A methionine on an exposed loop marks this site on the bacterial molybdopterin synthase sulfur carrier subunit. Beside it, strands present a patch of aromatic and aliphatic side chains, with charged residues around the rim. All structures and binding outcomes described here are computed, not measured.

Target sequence: MTIRVRYFAALREQMGRAEEQLAFEDLASVADVWKAVCRGKRLPEDVLCAVNMDYAGADTPVKDGDEVAFFPPVTGG

Starting binder, 73 residues: PPFEAKRRYESFDDLKADAKRLVRELEALGELTPDQERARDEAMFLAVAPEPLGLSLEEGRRRVERAAERARR

This is the structural model for those sequences.
Amino acid sequence: MTIRVRYFAALREQMGRAEEQLAFEDLASVADVWKAVCRGKRLPEDVLCAVNMDYAGADTPVKDGDEVAFFPPVTGG
Amino acid sequence: PPFEAKRRYESFDDLKADAKRLVRELEALGELTPDQERARDEAMFLAVAPEPLGLSLEEGRRRVERAAERARR
Repeated sequence: MTIRVRYFAALREQMGRAEEQLAFEDLASVADVWKAVCRGKRLPEDVLCAVNMDYAGADTPVKDGDEVAFFPPVTGG
Repeated sequence: PPFEAKRRYESFDDLKADAKRLVRELEALGELTPDQERARDEAMFLAVAPEPLGLSLEEGRRRVERAAERARR
């Protein structure tokens, strides 16, 4: 019963890994997933999120077996 | 044929669909070269949110094409 969390681009380097499995307990939304993997910090508004390769917001529900992806801010140019 | 980008997209939805296909093709390989990993990352980004980048459809097409070229190496 897990959520597959994936980090892309500079976030991969910042997190020190490309992905991780997160136990699906008391996780309702993308924001909850982020708090679980980032030491309780709130999801920054400029981080892009996806659930199963579809654009997602912080309030987007997650379920057992979902893949949640995070991308760094897109304003690097 | 796998790892080939379309020559033209009618919309960002069309571009996103082709980018998703490229991701699926790359992940079907199992293990990826460094070039293929870069291609997968770029294709995933284009599948999810090309609009926040401010890209035109033609710029998006070129980026999908470049990712597809990397995937073939």

The methionine is target M53. The binder's first helix meets it with K20 and V23, while the second lays M44, F45 and V48 across the patch around target F71. Each candidate is compared with the reference, the best design so far, which is initially the starting binder.

## Candidate 1: E27A, R40Y and A47K

The variant carrying E27A, R40Y and A47K is predicted to bind the target far worse. In the reference, binder E27 forms a salt bridge with target R6, binder R40 rests on target F8, and binder A47 only grazes target M53. The variant has no reliable modelled placement. A lost charge pair or crowding could be responsible, but these simultaneous mutations cannot be separated, and none is kept.

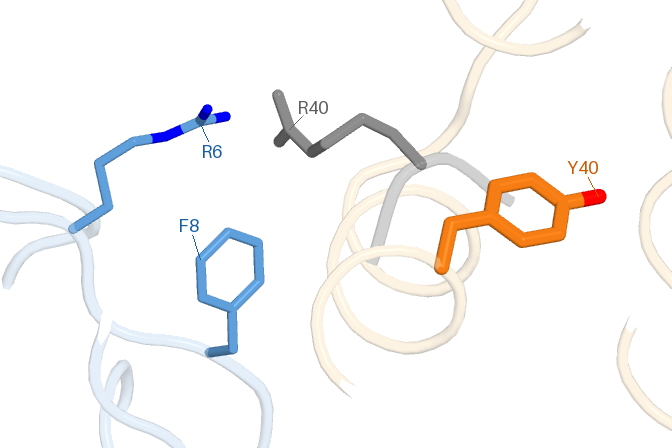
R40Y is laid onto the reference pose near target R6 and F8, with the old side chain gray, the new one orange and target residues blue. Dashes in these pictures mark polar contacts in a single prediction; a bond that most other predictions lack is treated as absent in the text.

## Candidate 2: A47M

Once A47M is made, the binder is expected to grip the target far more loosely than the reference does. The small alanine on the second helix makes only glancing contact with target M53. There may be no room for a longer side chain, although without a dependable pose this remains an inference. Alanine stays.

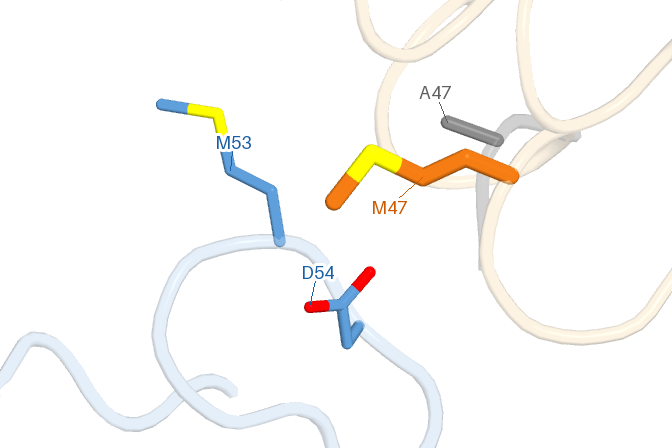
A47M is shown beside target M53 and D54.

## Candidate 3: L53P

Following L53P, predicted binding is about as strong as before. Binder L53 lies against target V74, whereas proline finds no lasting partner. Elsewhere, binder V48 gains contact with target L48, and binder P50 with target Y55, which may offset the loss. The reference is unchanged.

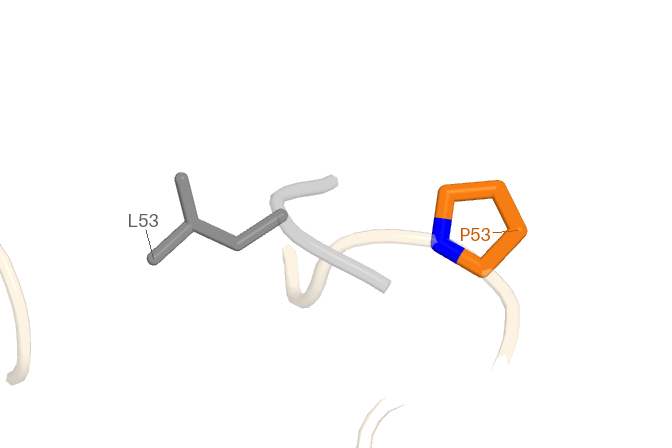
L53P is shown with the old binder laid onto the new pose and no target residue near enough to draw.

## Candidate 4: E27D

The E27D variant is predicted to bind the target far better. Aspartate preserves the salt bridge from the first helix to target R6. On the second helix, E37 now packs against target R12, and binder R40 is no longer close to that arginine's like charge. The shorter, less flexible acid may hold the binder where these charges fit together better. This candidate becomes the reference.

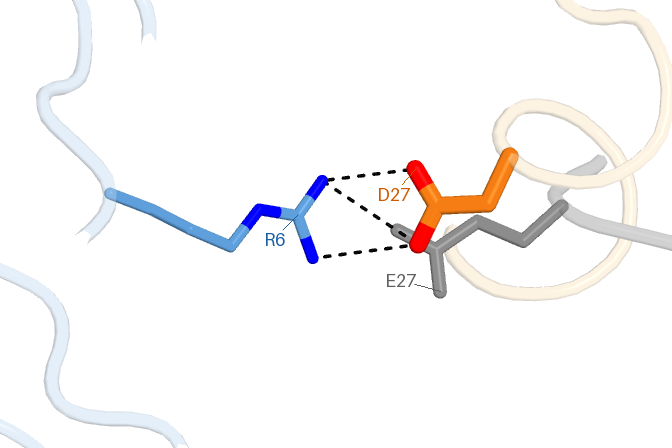
E27D is shown with target R6.

## Candidate 5: V48A

With V48A in place, the modelled grip is far looser than that of the reference. Valine fits among target A50, M53, Y55 and F71, of which alanine reaches only M53 and F71. The binder shifts, making new contacts with target E67 and L48 but losing the salt bridges from its D27 and E37 to target R6 and R12. Hydrophobic bulk in this area appears to keep the binder seated. The mutation is set aside.

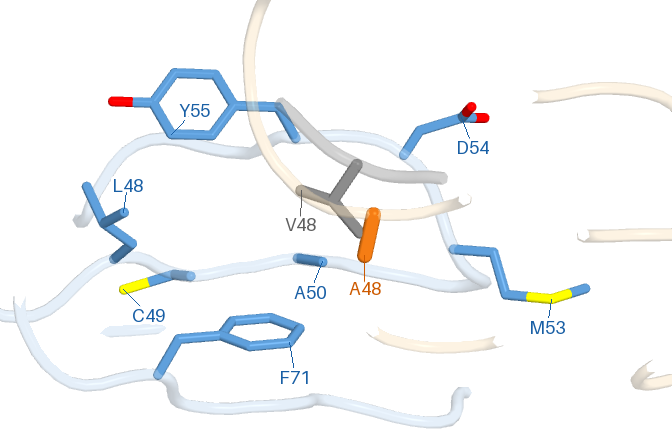
V48A is shown among target L48, C49, A50, M53, D54, Y55 and F71.

## Candidate 6: M44Y

Following M44Y, the binder is expected to bind more weakly. Its methionine sits centrally, against target F8, M53 and F71. Tyrosine keeps those partners, reaches target A69 and forms a hydrogen bond to target E67, so the contacts alone do not explain the decline. Perhaps a flexible chain suits this surface better than a rigid ring with a polar tip. Methionine is retained.

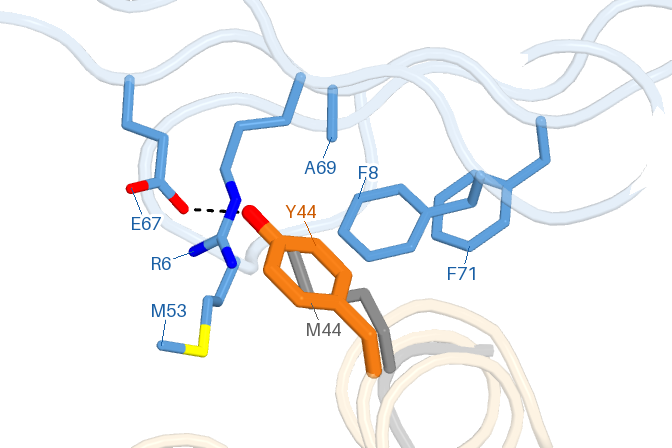
M44Y is shown with target R6, F8, M53, E67, A69 and F71.

## Candidate 7: K20Y

The K20Y variant binds far worse in the prediction. Lysine lays its hydrocarbon stem against target M53 and offers its positive tip to target D54. Tyrosine still packs against the methionine but cannot form the salt bridge, which is the likeliest cause of the drop. Lysine stays.

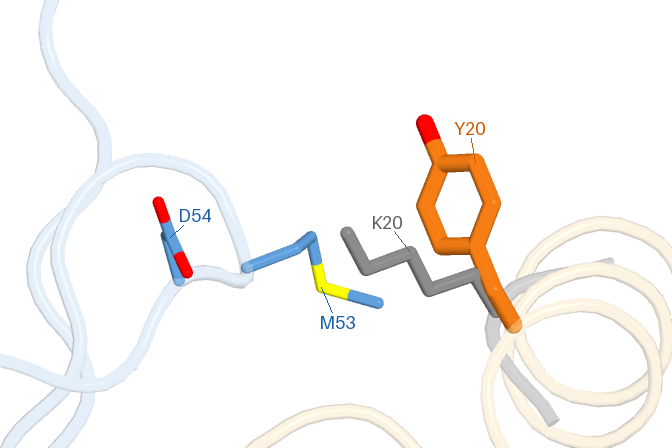
K20Y is shown beside target M53 and D54.

## Candidate 8: P1G, V48A and A49F

Once P1G, V48A and A49F are made, the binder is predicted to grip more tightly than the reference does. Binder position 1 has no stable contact before or after. At position 48, alanine gives up valine's hydrophobic partners and touches target D54 instead. At position 49, where alanine merely brushes target L48 and Y55, phenylalanine settles against target L48, C49, Y55 and F71. Binder P52 also gains contact with target Y55.

Since V48A alone is strongly unfavorable, the new ring plausibly takes over the packing from the neighboring position, and the smaller residue may give it room. This comparison does not isolate any one mutation, however. All three pass into the new reference.

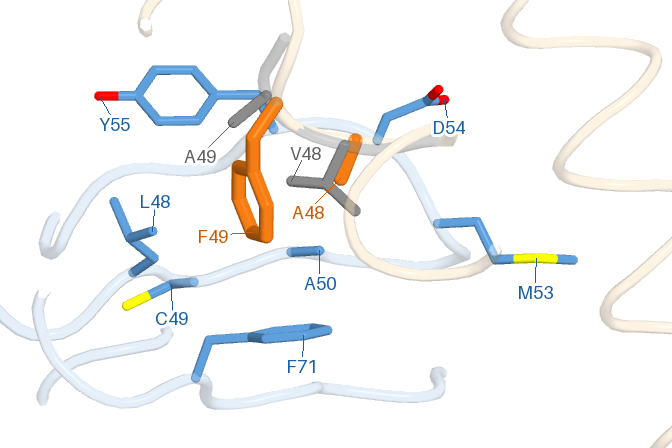
V48A and A49F are shown among target L48, C49, A50, M53, D54, Y55 and F71.

## Candidate 9: F45H

Following F45H, computed binding is far weaker. Phenylalanine spans target F71 and V74, but the smaller, more polar histidine keeps only F71. Binder D27 and E37 also lose their salt bridges, and new contacts with target E67 and F8 apparently fail to compensate. A fully hydrophobic ring seems to help align the whole interface, and F45 is retained.

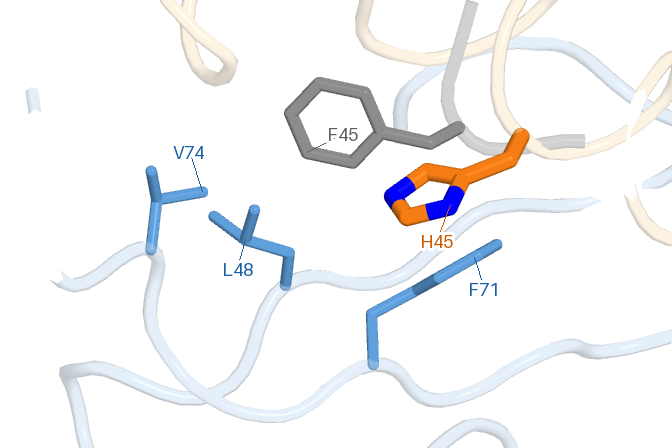
F45H is shown with target L48, F71 and V74.

## Candidate 10: R40Q

The R40Q variant is expected to bind about as well as the reference. Binder R40 places a positive charge near target R6, and glutamine replaces that pairing with a hydrogen bond. The exchange looks favorable, yet brings no clear benefit, perhaps because water already screens the repulsion. The reference keeps arginine.

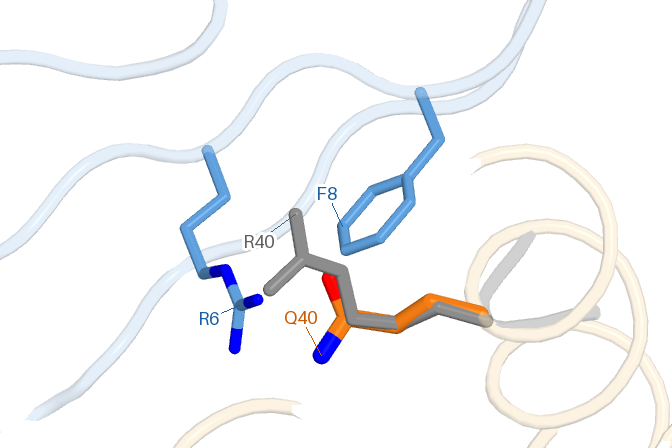
R40Q is shown beside target R6 and F8.

## Candidate 11: M44D, P52L and L53F

Once M44D, P52L and L53F are made, the predicted grip is far looser than that of the reference. The original binder residues all provide nonpolar packing: M44 against target F8, M53 and F71, P52 against target Y55, and L53 against target V74. No trustworthy pose emerges for the variant. Burying aspartate's charge in the hydrophobic center would be costly, but the other mutations may also contribute. All are discarded.

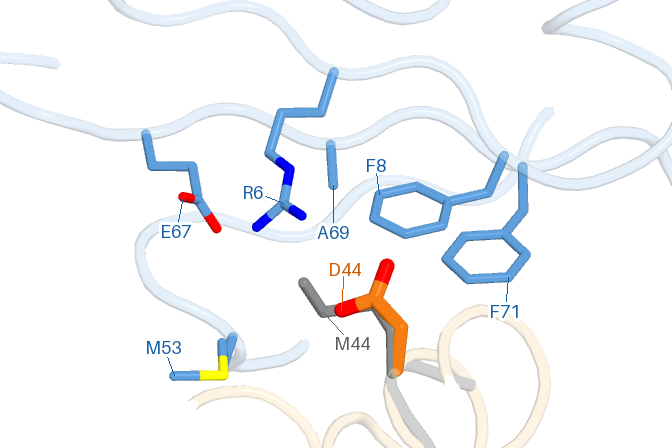
M44D is laid onto the reference pose among target R6, F8, M53, E67, A69 and F71.

## Candidate 12: D27N, E37D and A47M

Following D27N, E37D and A47M, the binder is predicted to bind far more weakly. D27N removes the charge that pairs with target R6, E37D shortens the acid that reaches target R12, and A47M adds bulk near target M53. The variant cannot be placed with confidence. Because A47M is very damaging alone in an earlier reference, this result says little about either acid. None of the mutations is kept.

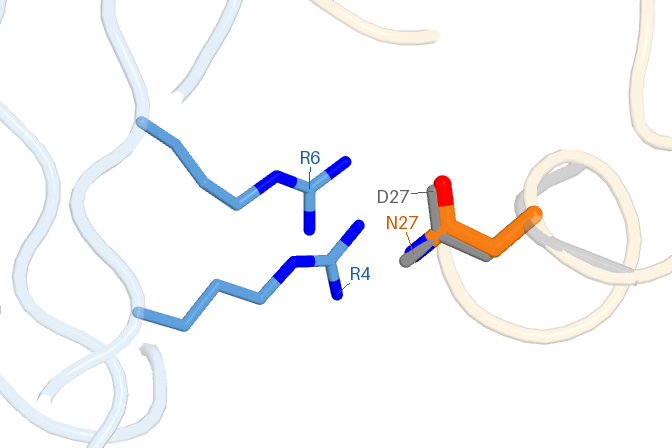
D27N is laid onto the reference pose near target R4 and R6.

## Candidate 13: F49I

The F49I variant binds far worse in the model. Phenylalanine covers target L48, C49, Y55 and F71, whereas isoleucine makes no persistent contact, and the salt bridges from binder D27 and E37 disappear too. Hydrophobic character alone seems insufficient without the ring's reach and flat face. This single mutation supports the role proposed for binder F49, which stays.

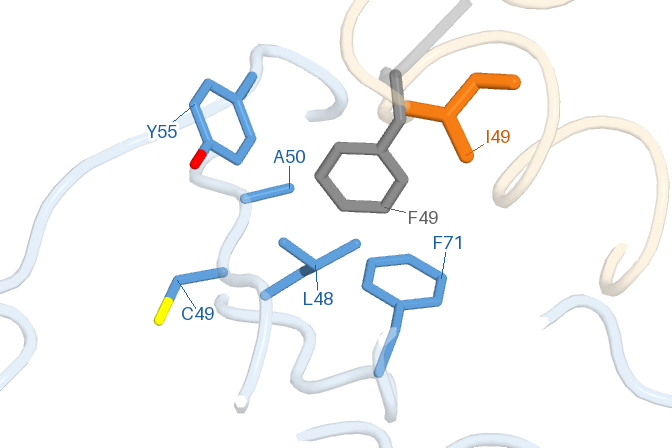
F49I is shown with target L48, C49, A50, Y55 and F71.

## Candidate 14: E37Q

Once E37Q is made, the binder is expected to hold the target far more loosely than the reference does. Glutamate both packs against target R12 and forms a salt bridge with it, while glutamine just skims target R6. Binder D27 also loses its salt bridge, binder D41 its hydrogen bond to the backbone of target A9, and binder M44 its contact with target F71. As the two side chains are similar in size, charge is probably what matters. Glutamate is retained.

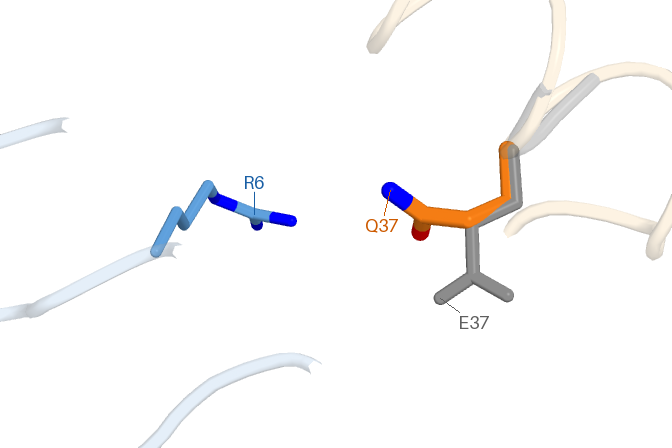
E37Q is shown near target R6, with the old binder laid onto the new pose.

## Candidate 15: D14E

Following D14E, modelled binding is about as strong as before. Neither acid at this position on the first helix has a regular partner on the target, so a conservative exchange would be expected to matter little. The reference stands.

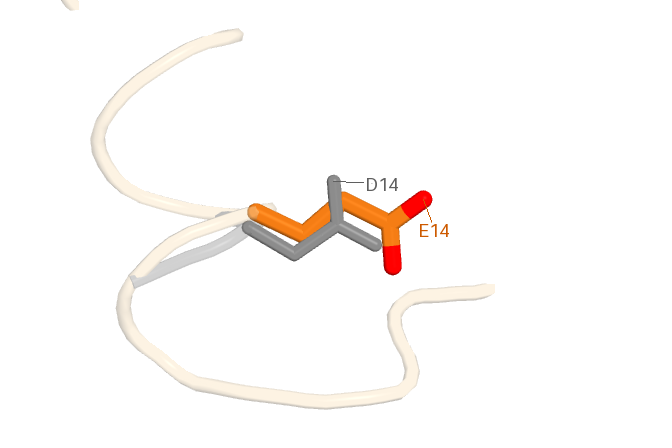
D14E is shown with no target residue close enough to draw.

## Candidate 16: L55I

The L55I variant is predicted to bind the target better. Position 55 lies in a binder loop, where neither leucine nor isoleucine makes sustained contact with the target. The contacts therefore do not explain the gain, although an effect on the binder's own shape is possible. The mutation is kept.

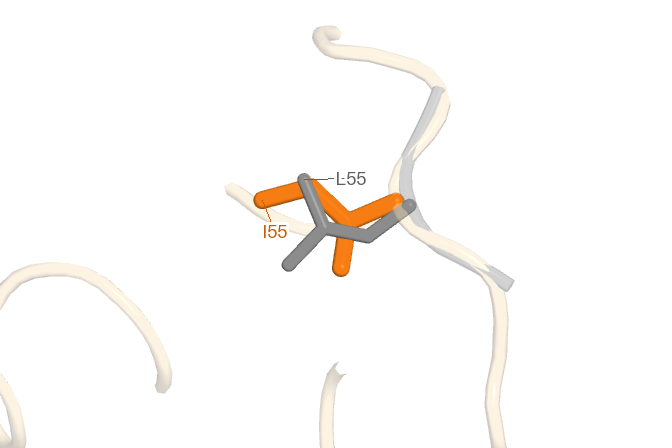
L55I is shown with no target residue close enough to draw.

## What the target wants from a binder

The best design overall is candidate 16, which carries P1G, E27D, V48A, A49F and L55I. It is predicted to bind far better than the starting binder, and its interface is modelled with confidence.

Final sequence: GPFEAKRRYESFDDLKADAKRLVRELDALGELTPDQERARDEAMFLAAFPEPLGISLEEGRRRVERAAERARR

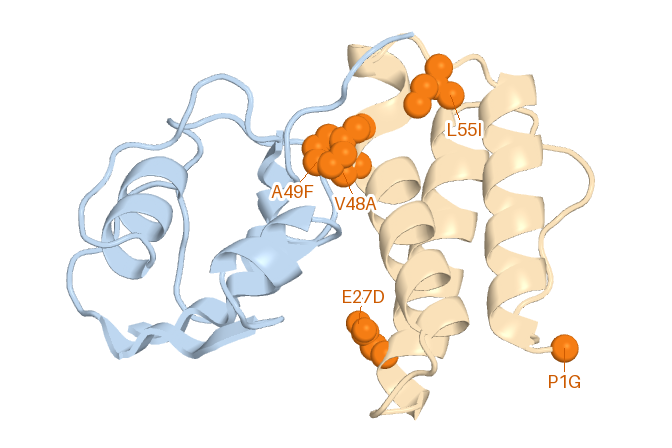
The final complex shows the target in pale blue and the binder in pale orange, with side chains that differ from the start as orange spheres.

The predictions favor a hydrophobic center on the binder's second helix. A flexible methionine at 44 covers target F8, M53 and F71, a phenylalanine at 45 spans target F71 and V74, and another at 49 reaches the surface around target L48 and Y55. Binder V23 and P52 extend this packing.

Around that center, they favor complementary charges: lysine at binder position 20 for target D54, aspartate in preference to glutamate at 27 for target R6, and glutamate at 37 for target R12, which binder D41 also engages. Binder positions 14, 40 and 53 tolerate the single mutations tried, and isoleucine is preferred to leucine at 55.

The predictions argue against removing the binder's charge at 20 or 37, and against tyrosine at 44, histidine at 45, isoleucine at 49 or a long side chain at 47. Alanine at 48 fares well only in designs with the neighboring F49, so these two positions are best chosen together.